Client: The target is the actinomycete cell division protein SepF, and the binder is a nanobody.

Target sequence: MIKTLRPRSYDEAIDIGHYFCEGFAVVLDLTGLAPDDALSFVDFASGLVIGREGAMERVTPGVFVLHPHPGRAPTGTARPAITSA

Starting design: DVQLVESGGGLVQPGGSLRLSCAASGRTSDIFAMGWFRQAPGKEREFIGAILWSFGTTYYAVSEKGRFTISRDNSKNTLYLQMNSLRPEDTAVYYCAAAEIVRNFFRPENYDYWGQGTLVTVSS

In silico complex, binder last:
Amino acid sequence: MIKTLRPRSYDEAIDIGHYFCEGFAVVLDLTGLAPDDALSFVDFASGLVIGREGAMERVTPGVFVLHPHPGRAPTGTARPAITSA
Amino acid sequence: DVQLVESGGGLVQPGGSLRLSCAASGRTSDIFAMGWFRQAPGKEREFIGAILWSFGTTYYAVSEKGRFTISRDNSKNTLYLQMNSLRPEDTAVYYCAAAEIVRNFFRPENYDYWGQGTLVTVSS
């Protein structure tokens, strides 16, 4: 299942998490955003896939695919201790 | 094919500082993330931190407690590790690694390319 999202504000980041945690491959199109706004979504998406053991790839500048981990349930394994600088 | 070459290692006194460099060459446009690891004798390879290459977002192992800083120079395809307040416990071979896909980057097996490492010795 694939879901394409073209968020316009950071409030829509919850939708990325919702579909990804439900097992969708999420196509995230950030091409319509200012660079600082796009960075915020990249930071959110990268942390999400890392914590859920998924993968994130760049298809073209500003467009990404978030792949959920095949065969693993989206359950509460303790996250590794990571801090953003 | 991506090639990584670390440099800047050496002998430094406790409390000193050192900056490591990792020059990337080859198909560097395919790199999404780069990371630093270290391995002390008799220990497993330990994650230090990583950076999303095009975006500059950094992640650090909590154990580093702000002594280490990762940065990059896009024009030179070079990753840096600034190490301050060095202790004898920081003595290790330091490795640079690169990945084309972002995954759980604590795990060495999720990195596609590795440098040969540079030795850092912290001793009086």

How does the nanobody sit on SepF?

Consultant: It covers a helix and the neighboring strands. Numbering runs sequentially along each chain, with no antibody scheme. In CDR1, Ser29 makes a backbone hydrogen bond to target Arg58, and Phe32 rests against target Met56, Glu57 and Phe64. In CDR2, Phe55 meets target Leu39, Val42 and Phe64, while Thr57 and Tyr59 hydrogen-bond to target Asp43 and Ser46, respectively.

In CDR3, Val102 pairs backbone to backbone with target Met56, flanked by Ile101 and Arg103 against target Ala55. Phe105 touches target Ile50, Phe106 touches target Ile82, and Arg107 forms a salt bridge with target Glu53. All structures and effects discussed here are predictions from models, untested by experiment.

Client: What does N104G do in CDR3?

Consultant: It is predicted to weaken binding, so the starting design remains the template, the best design so far. Asn104 only grazes target Ile50 and Glu53, and the glycine variant cannot be placed reliably. Glycine may make the loop too flexible, though such faint contacts don't establish a cause.

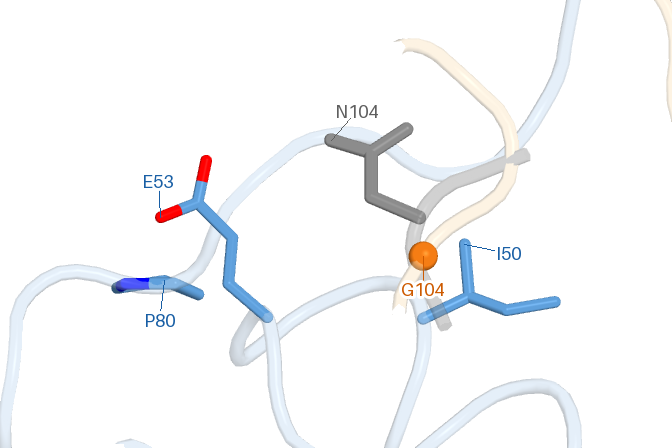
N104G near target Ile50, Glu53 and Pro80, with the old side chain in gray, the new residue in orange and the target in blue. In every panel, a dashed line is a polar contact in that particular model; the discussion ignores those that don't recur across predictions.

Client: What about I101Y together with F105V, both in CDR3?

Consultant: Computed binding goes down. In the template, Ile101 lies against target Ala55 and Phe105 against target Ile50, but the variant's pose is uncertain. Tyrosine might crowd its site, or valine might fall short of the helix; the pair doesn't separate these possibilities.

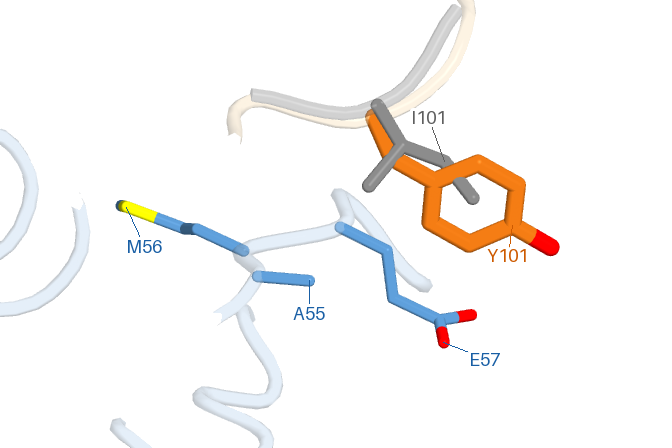
I101Y beside target Ala55, Met56 and Glu57.

Client: How does S54D in CDR2 fare?

Consultant: This variant is expected to be a stronger binder, and it becomes the template. Ser54 hardly reaches target Arg58, whereas Asp54 forms a salt bridge with it. The gain probably comes from placing a negative charge beside that positive strand residue.

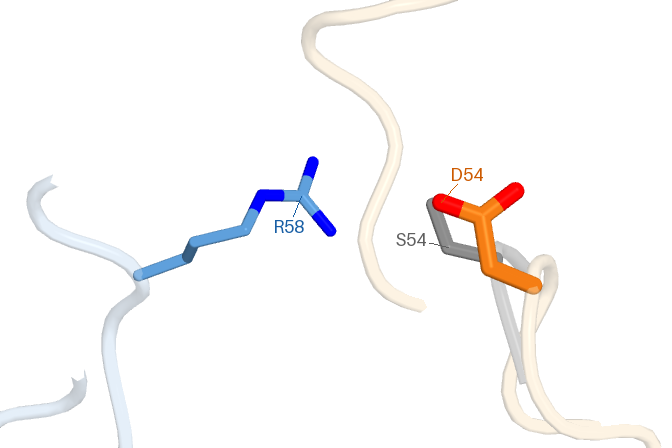
S54D with target Arg58.

Client: With Asp54 in place, what happens with R103N in CDR3?

Consultant: Computed binding goes down sharply. Arg103 leans on target Ala55, and with asparagine no dependable pose emerges. Arginine's long hydrocarbon stem may supply packing that a short, polar amide cannot.

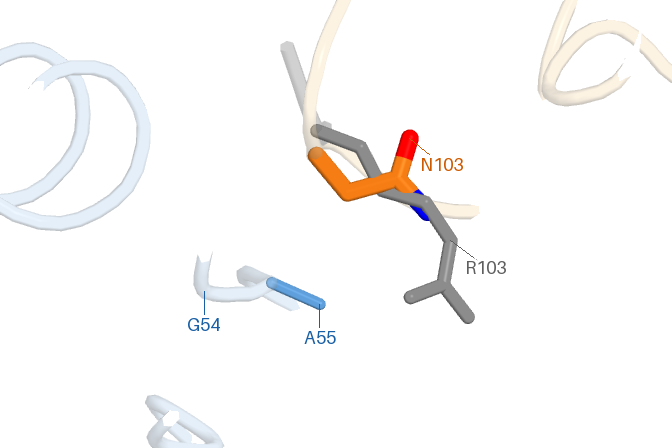
R103N next to target Gly54 and Ala55.

Client: And T58A in CDR2?

Consultant: The substitution is predicted to weaken binding. Neither threonine nor alanine here keeps a steady contact with SepF, so the interface doesn't explain the result. Threonine might help support the nanobody's local structure.

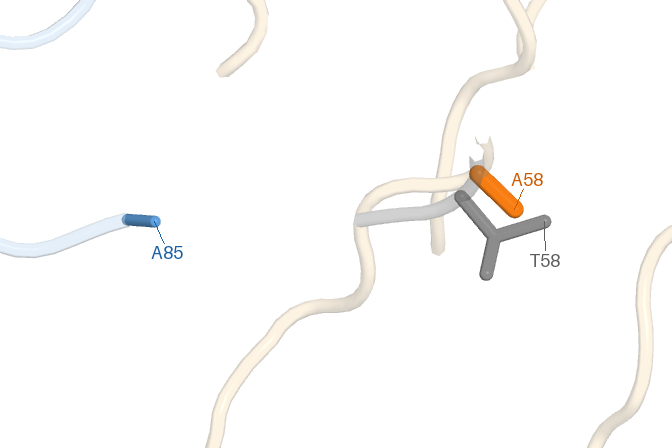
T58A, with target Ala85 also drawn.

Client: What does F32Y do in CDR1?

Consultant: It gives what is expected to be a much weaker binder. Phe32 nestles against target Met56, Glu57 and Phe64, while the tyrosine variant has no trustworthy placement. The only addition is a hydroxyl, which suggests that this site lacks either room or a hydrogen-bond partner for it.

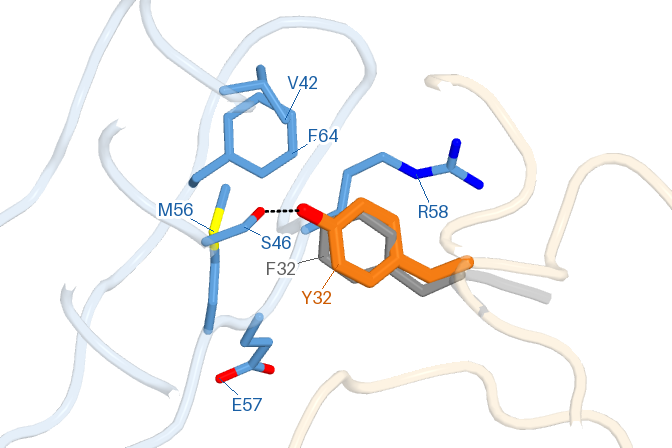
F32Y among target Met56, Glu57, Arg58 and Phe64.

Client: Suppose Y59D in CDR2 is combined with I101F in CDR3?

Consultant: Computed binding goes down a long way. In the template, Tyr59 hydrogen-bonds to target Ser46 and covers target Ile50, while Ile101 touches target Glu57. How the variant sits is unclear. Aspartate gives up the ring and its reach, and phenylalanine adds bulk, so either could be responsible.

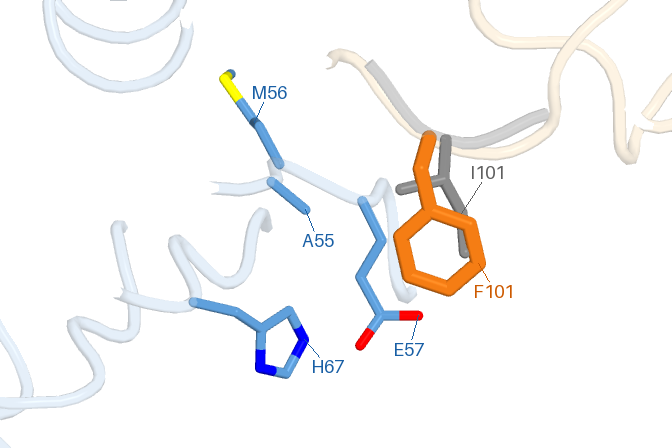
I101F near target Ala55, Met56, Glu57 and His67.

Client: What about F105G with R107Y in CDR3?

Consultant: Together they are predicted to weaken binding. Gly105 loses phenylalanine's contact with target Ile50, and Tyr107 trades the salt bridge to target Glu53 for a contact with target Pro74. That apparently fails to repay the losses, though each substitution's share is unknown.

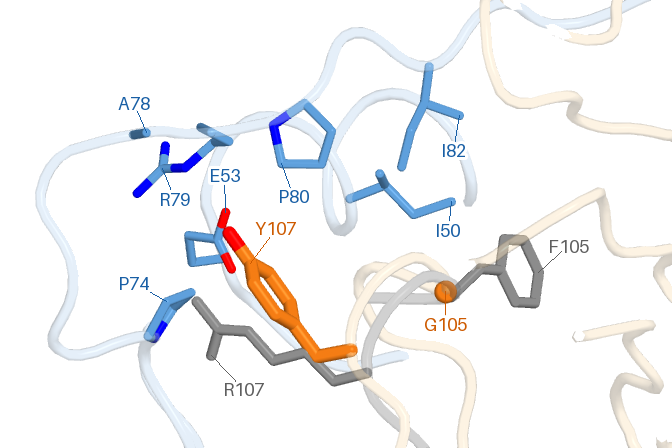
F105G and R107Y with target residues including Ile50, Glu53 and Pro74.

Client: How do D30S and F32Y do together in CDR1?

Consultant: This variant is expected to be a far weaker binder. Asp30 only brushes target Arg58, Phe32 has its snug site by target Met56 and Phe64, and the altered nanobody finds no reliable pose. F32Y alone already causes a large predicted drop, so little can be said about D30S except that it brings no rescue.

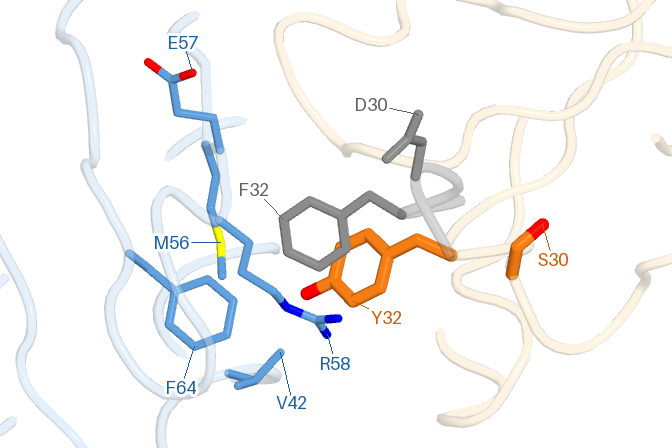
D30S and F32Y near target Met56, Glu57, Arg58 and Phe64.

Client: What is the effect of T57Y in CDR2?

Consultant: Computed binding goes down. Tyr57 lies against target Leu39 and Asp43, and Ile101 gains contact with target Ala55, but threonine's hydrogen bond to target Asp43 disappears. The large ring may fit the helix too poorly to make up for that bond.

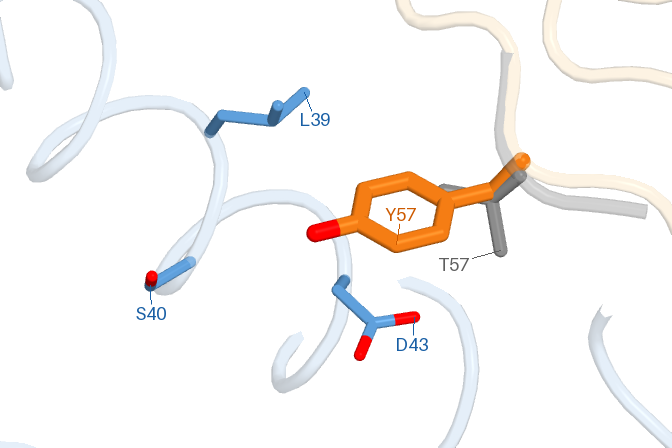
T57Y beside target Leu39, Ser40 and Asp43.

Client: And R107L in CDR3?

Consultant: Leucine there is predicted to weaken binding. The salt bridge to target Glu53 goes, and no lasting contact replaces it. As a lone substitution, this is more direct evidence that the acidic loop residue favors a positive partner.

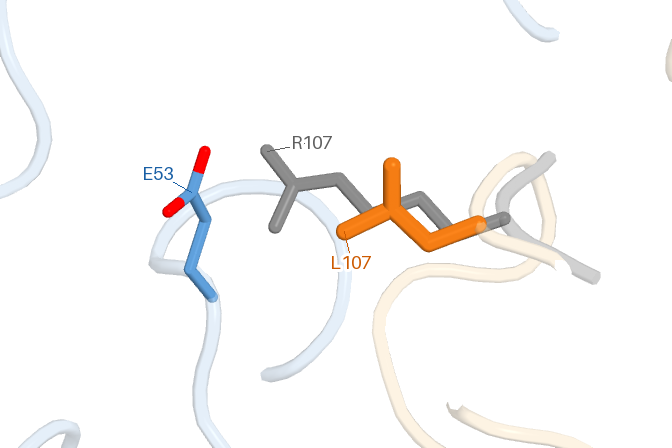
R107L with target Glu53.

Client: What happens with F55L in CDR2?

Consultant: Computed binding goes down steeply. Phe55 sits on target Leu39 and Val42 in the template, and the leucine variant cannot be positioned with confidence. Leucine is also hydrophobic, so the patch seems to need the ring's size or flat shape too.

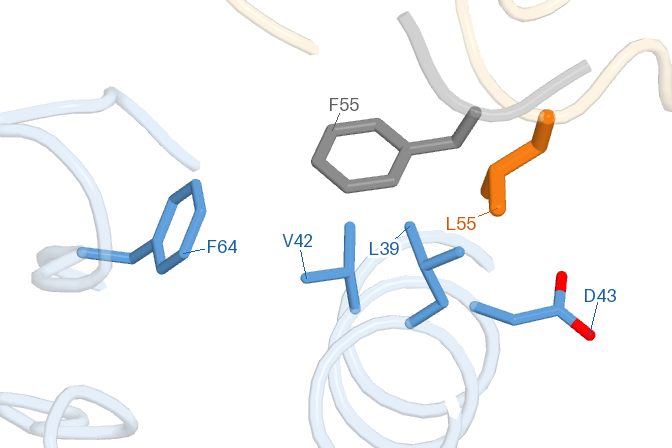
F55L among target Leu39, Val42, Asp43 and Phe64.

Client: How about T58A in CDR2 plus R107G in CDR3?

Consultant: The pair is predicted to weaken binding greatly. Thr58 has no stable target contact, Arg107 pairs with target Glu53, and the variant's placement is unresolved. T58A is unfavorable alone; losing the charge and loosening CDR3 with glycine plausibly adds to that cost.

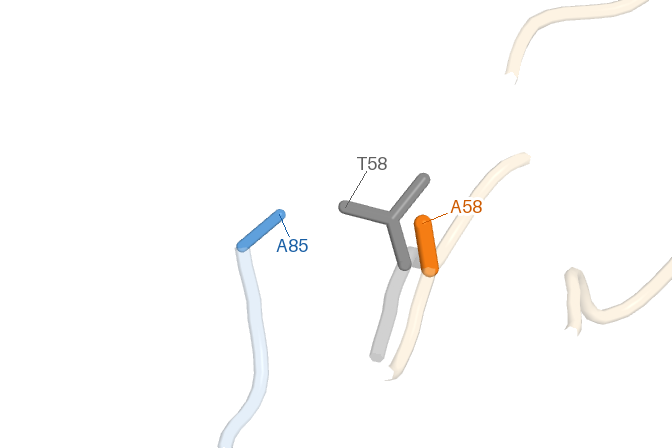
T58A shown with target Ala85.

Client: What does V102L do in CDR3?

Consultant: Computed binding goes up substantially, and this becomes the template, with Asp54 retained. Leu102 keeps valine's backbone hydrogen bond to target Met56 and its contact with target Ile50, and also presses against target Ser46 and Met56. The longer side chain probably fills the space between helix and strand better. Elsewhere, Asn104 gains a hydrogen bond to target Glu53, while Tyr59 loses touch with target Ile50.

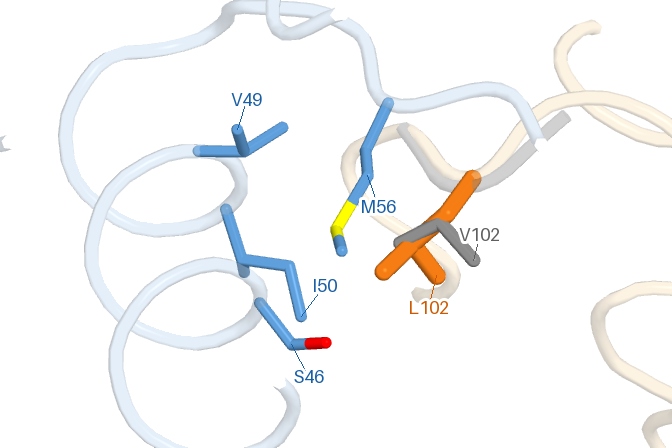
V102L among target Ser46, Val49, Ile50 and Met56.

Client: On that template, what about T57I in CDR2 with F105L in CDR3?

Consultant: They are predicted to strengthen binding, and both carry forward. Ile57 gives up the hydrogen bond to target Asp43 but lies against target Leu39, Val42 and Asp43. Leu105 keeps the contact with target Ile50, and Tyr59 regains its own. Compact, branched isoleucine may suit this helix better than tyrosine, but neither substitution can be credited separately.

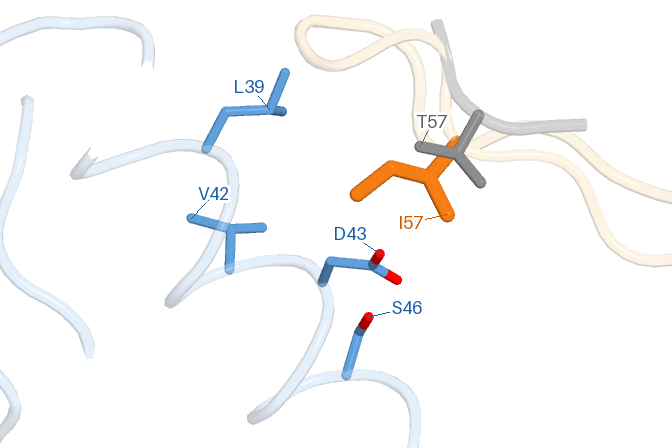
T57I beside target Leu39, Val42, Asp43 and Ser46.

Client: And F55T in CDR2?

Consultant: That variant is expected to be a much weaker binder, so the template stands. Thr55 still touches target Leu39 and Val42 but no longer reaches target Phe64. Ile101 also loses target Glu57, and Asn104 loses its hydrogen bond and packing with target Glu53. As with leucine, a smaller side chain seems insufficient, perhaps because the ring helps seat the whole nanobody.

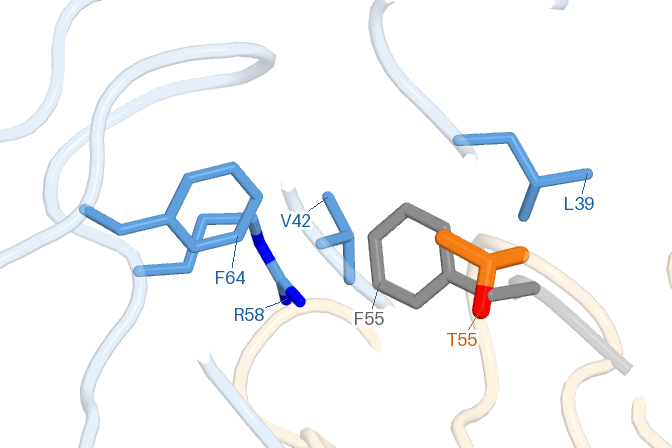
F55T near target Leu39, Val42, Arg58 and Phe64.

Client: Which design comes out best overall?

Consultant: The one carrying S54D, T57I, V102L and F105L. Its interface is confidently modelled, and it is expected to be a far stronger binder than the starting design.

Final design: DVQLVESGGGLVQPGGSLRLSCAASGRTSDIFAMGWFRQAPGKEREFIGAILWDFGITYYAVSEKGRFTISRDNSKNTLYLQMNSLRPEDTAVYYCAAAEILRNLFRPENYDYWGQGTLVTVSS

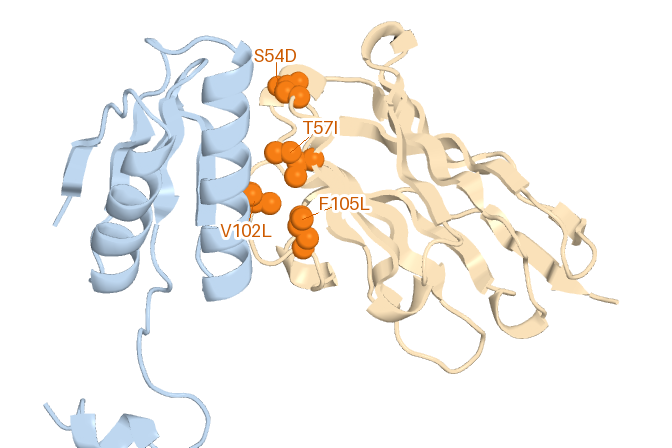
The whole final complex, with SepF in pale blue, the nanobody in pale orange and side chains that differ from the start as orange spheres.

Client: So what does this target want from a binder?

Consultant: The predictions favor a closely fitted hydrophobic core. That means phenylalanine at binder position 32 against target Met56 and Phe64, another at 55 against target Leu39, Val42 and Phe64, and leucine at 102, reaching the helix while its backbone pairs with target Met56. Ile57 and Leu105 are favored as a pair along that helix.

Around the core, they favor complementary charges: Asp54 for target Arg58 and Arg107 for target Glu53. They also favor keeping Arg103 against target Ala55, Asn104 by target Glu53, and Thr58 despite its lack of steady contact. Tyr59 and Ile101 look worth retaining, though they are changed only in pairs.

They argue against adding a hydroxyl at binder position 32, shrinking the side chain at 55 or 103, placing tyrosine at 57, removing the charge at 107, or putting glycine at 104. Even similar side chains can behave very differently here, so size and shape appear to matter alongside chemical class.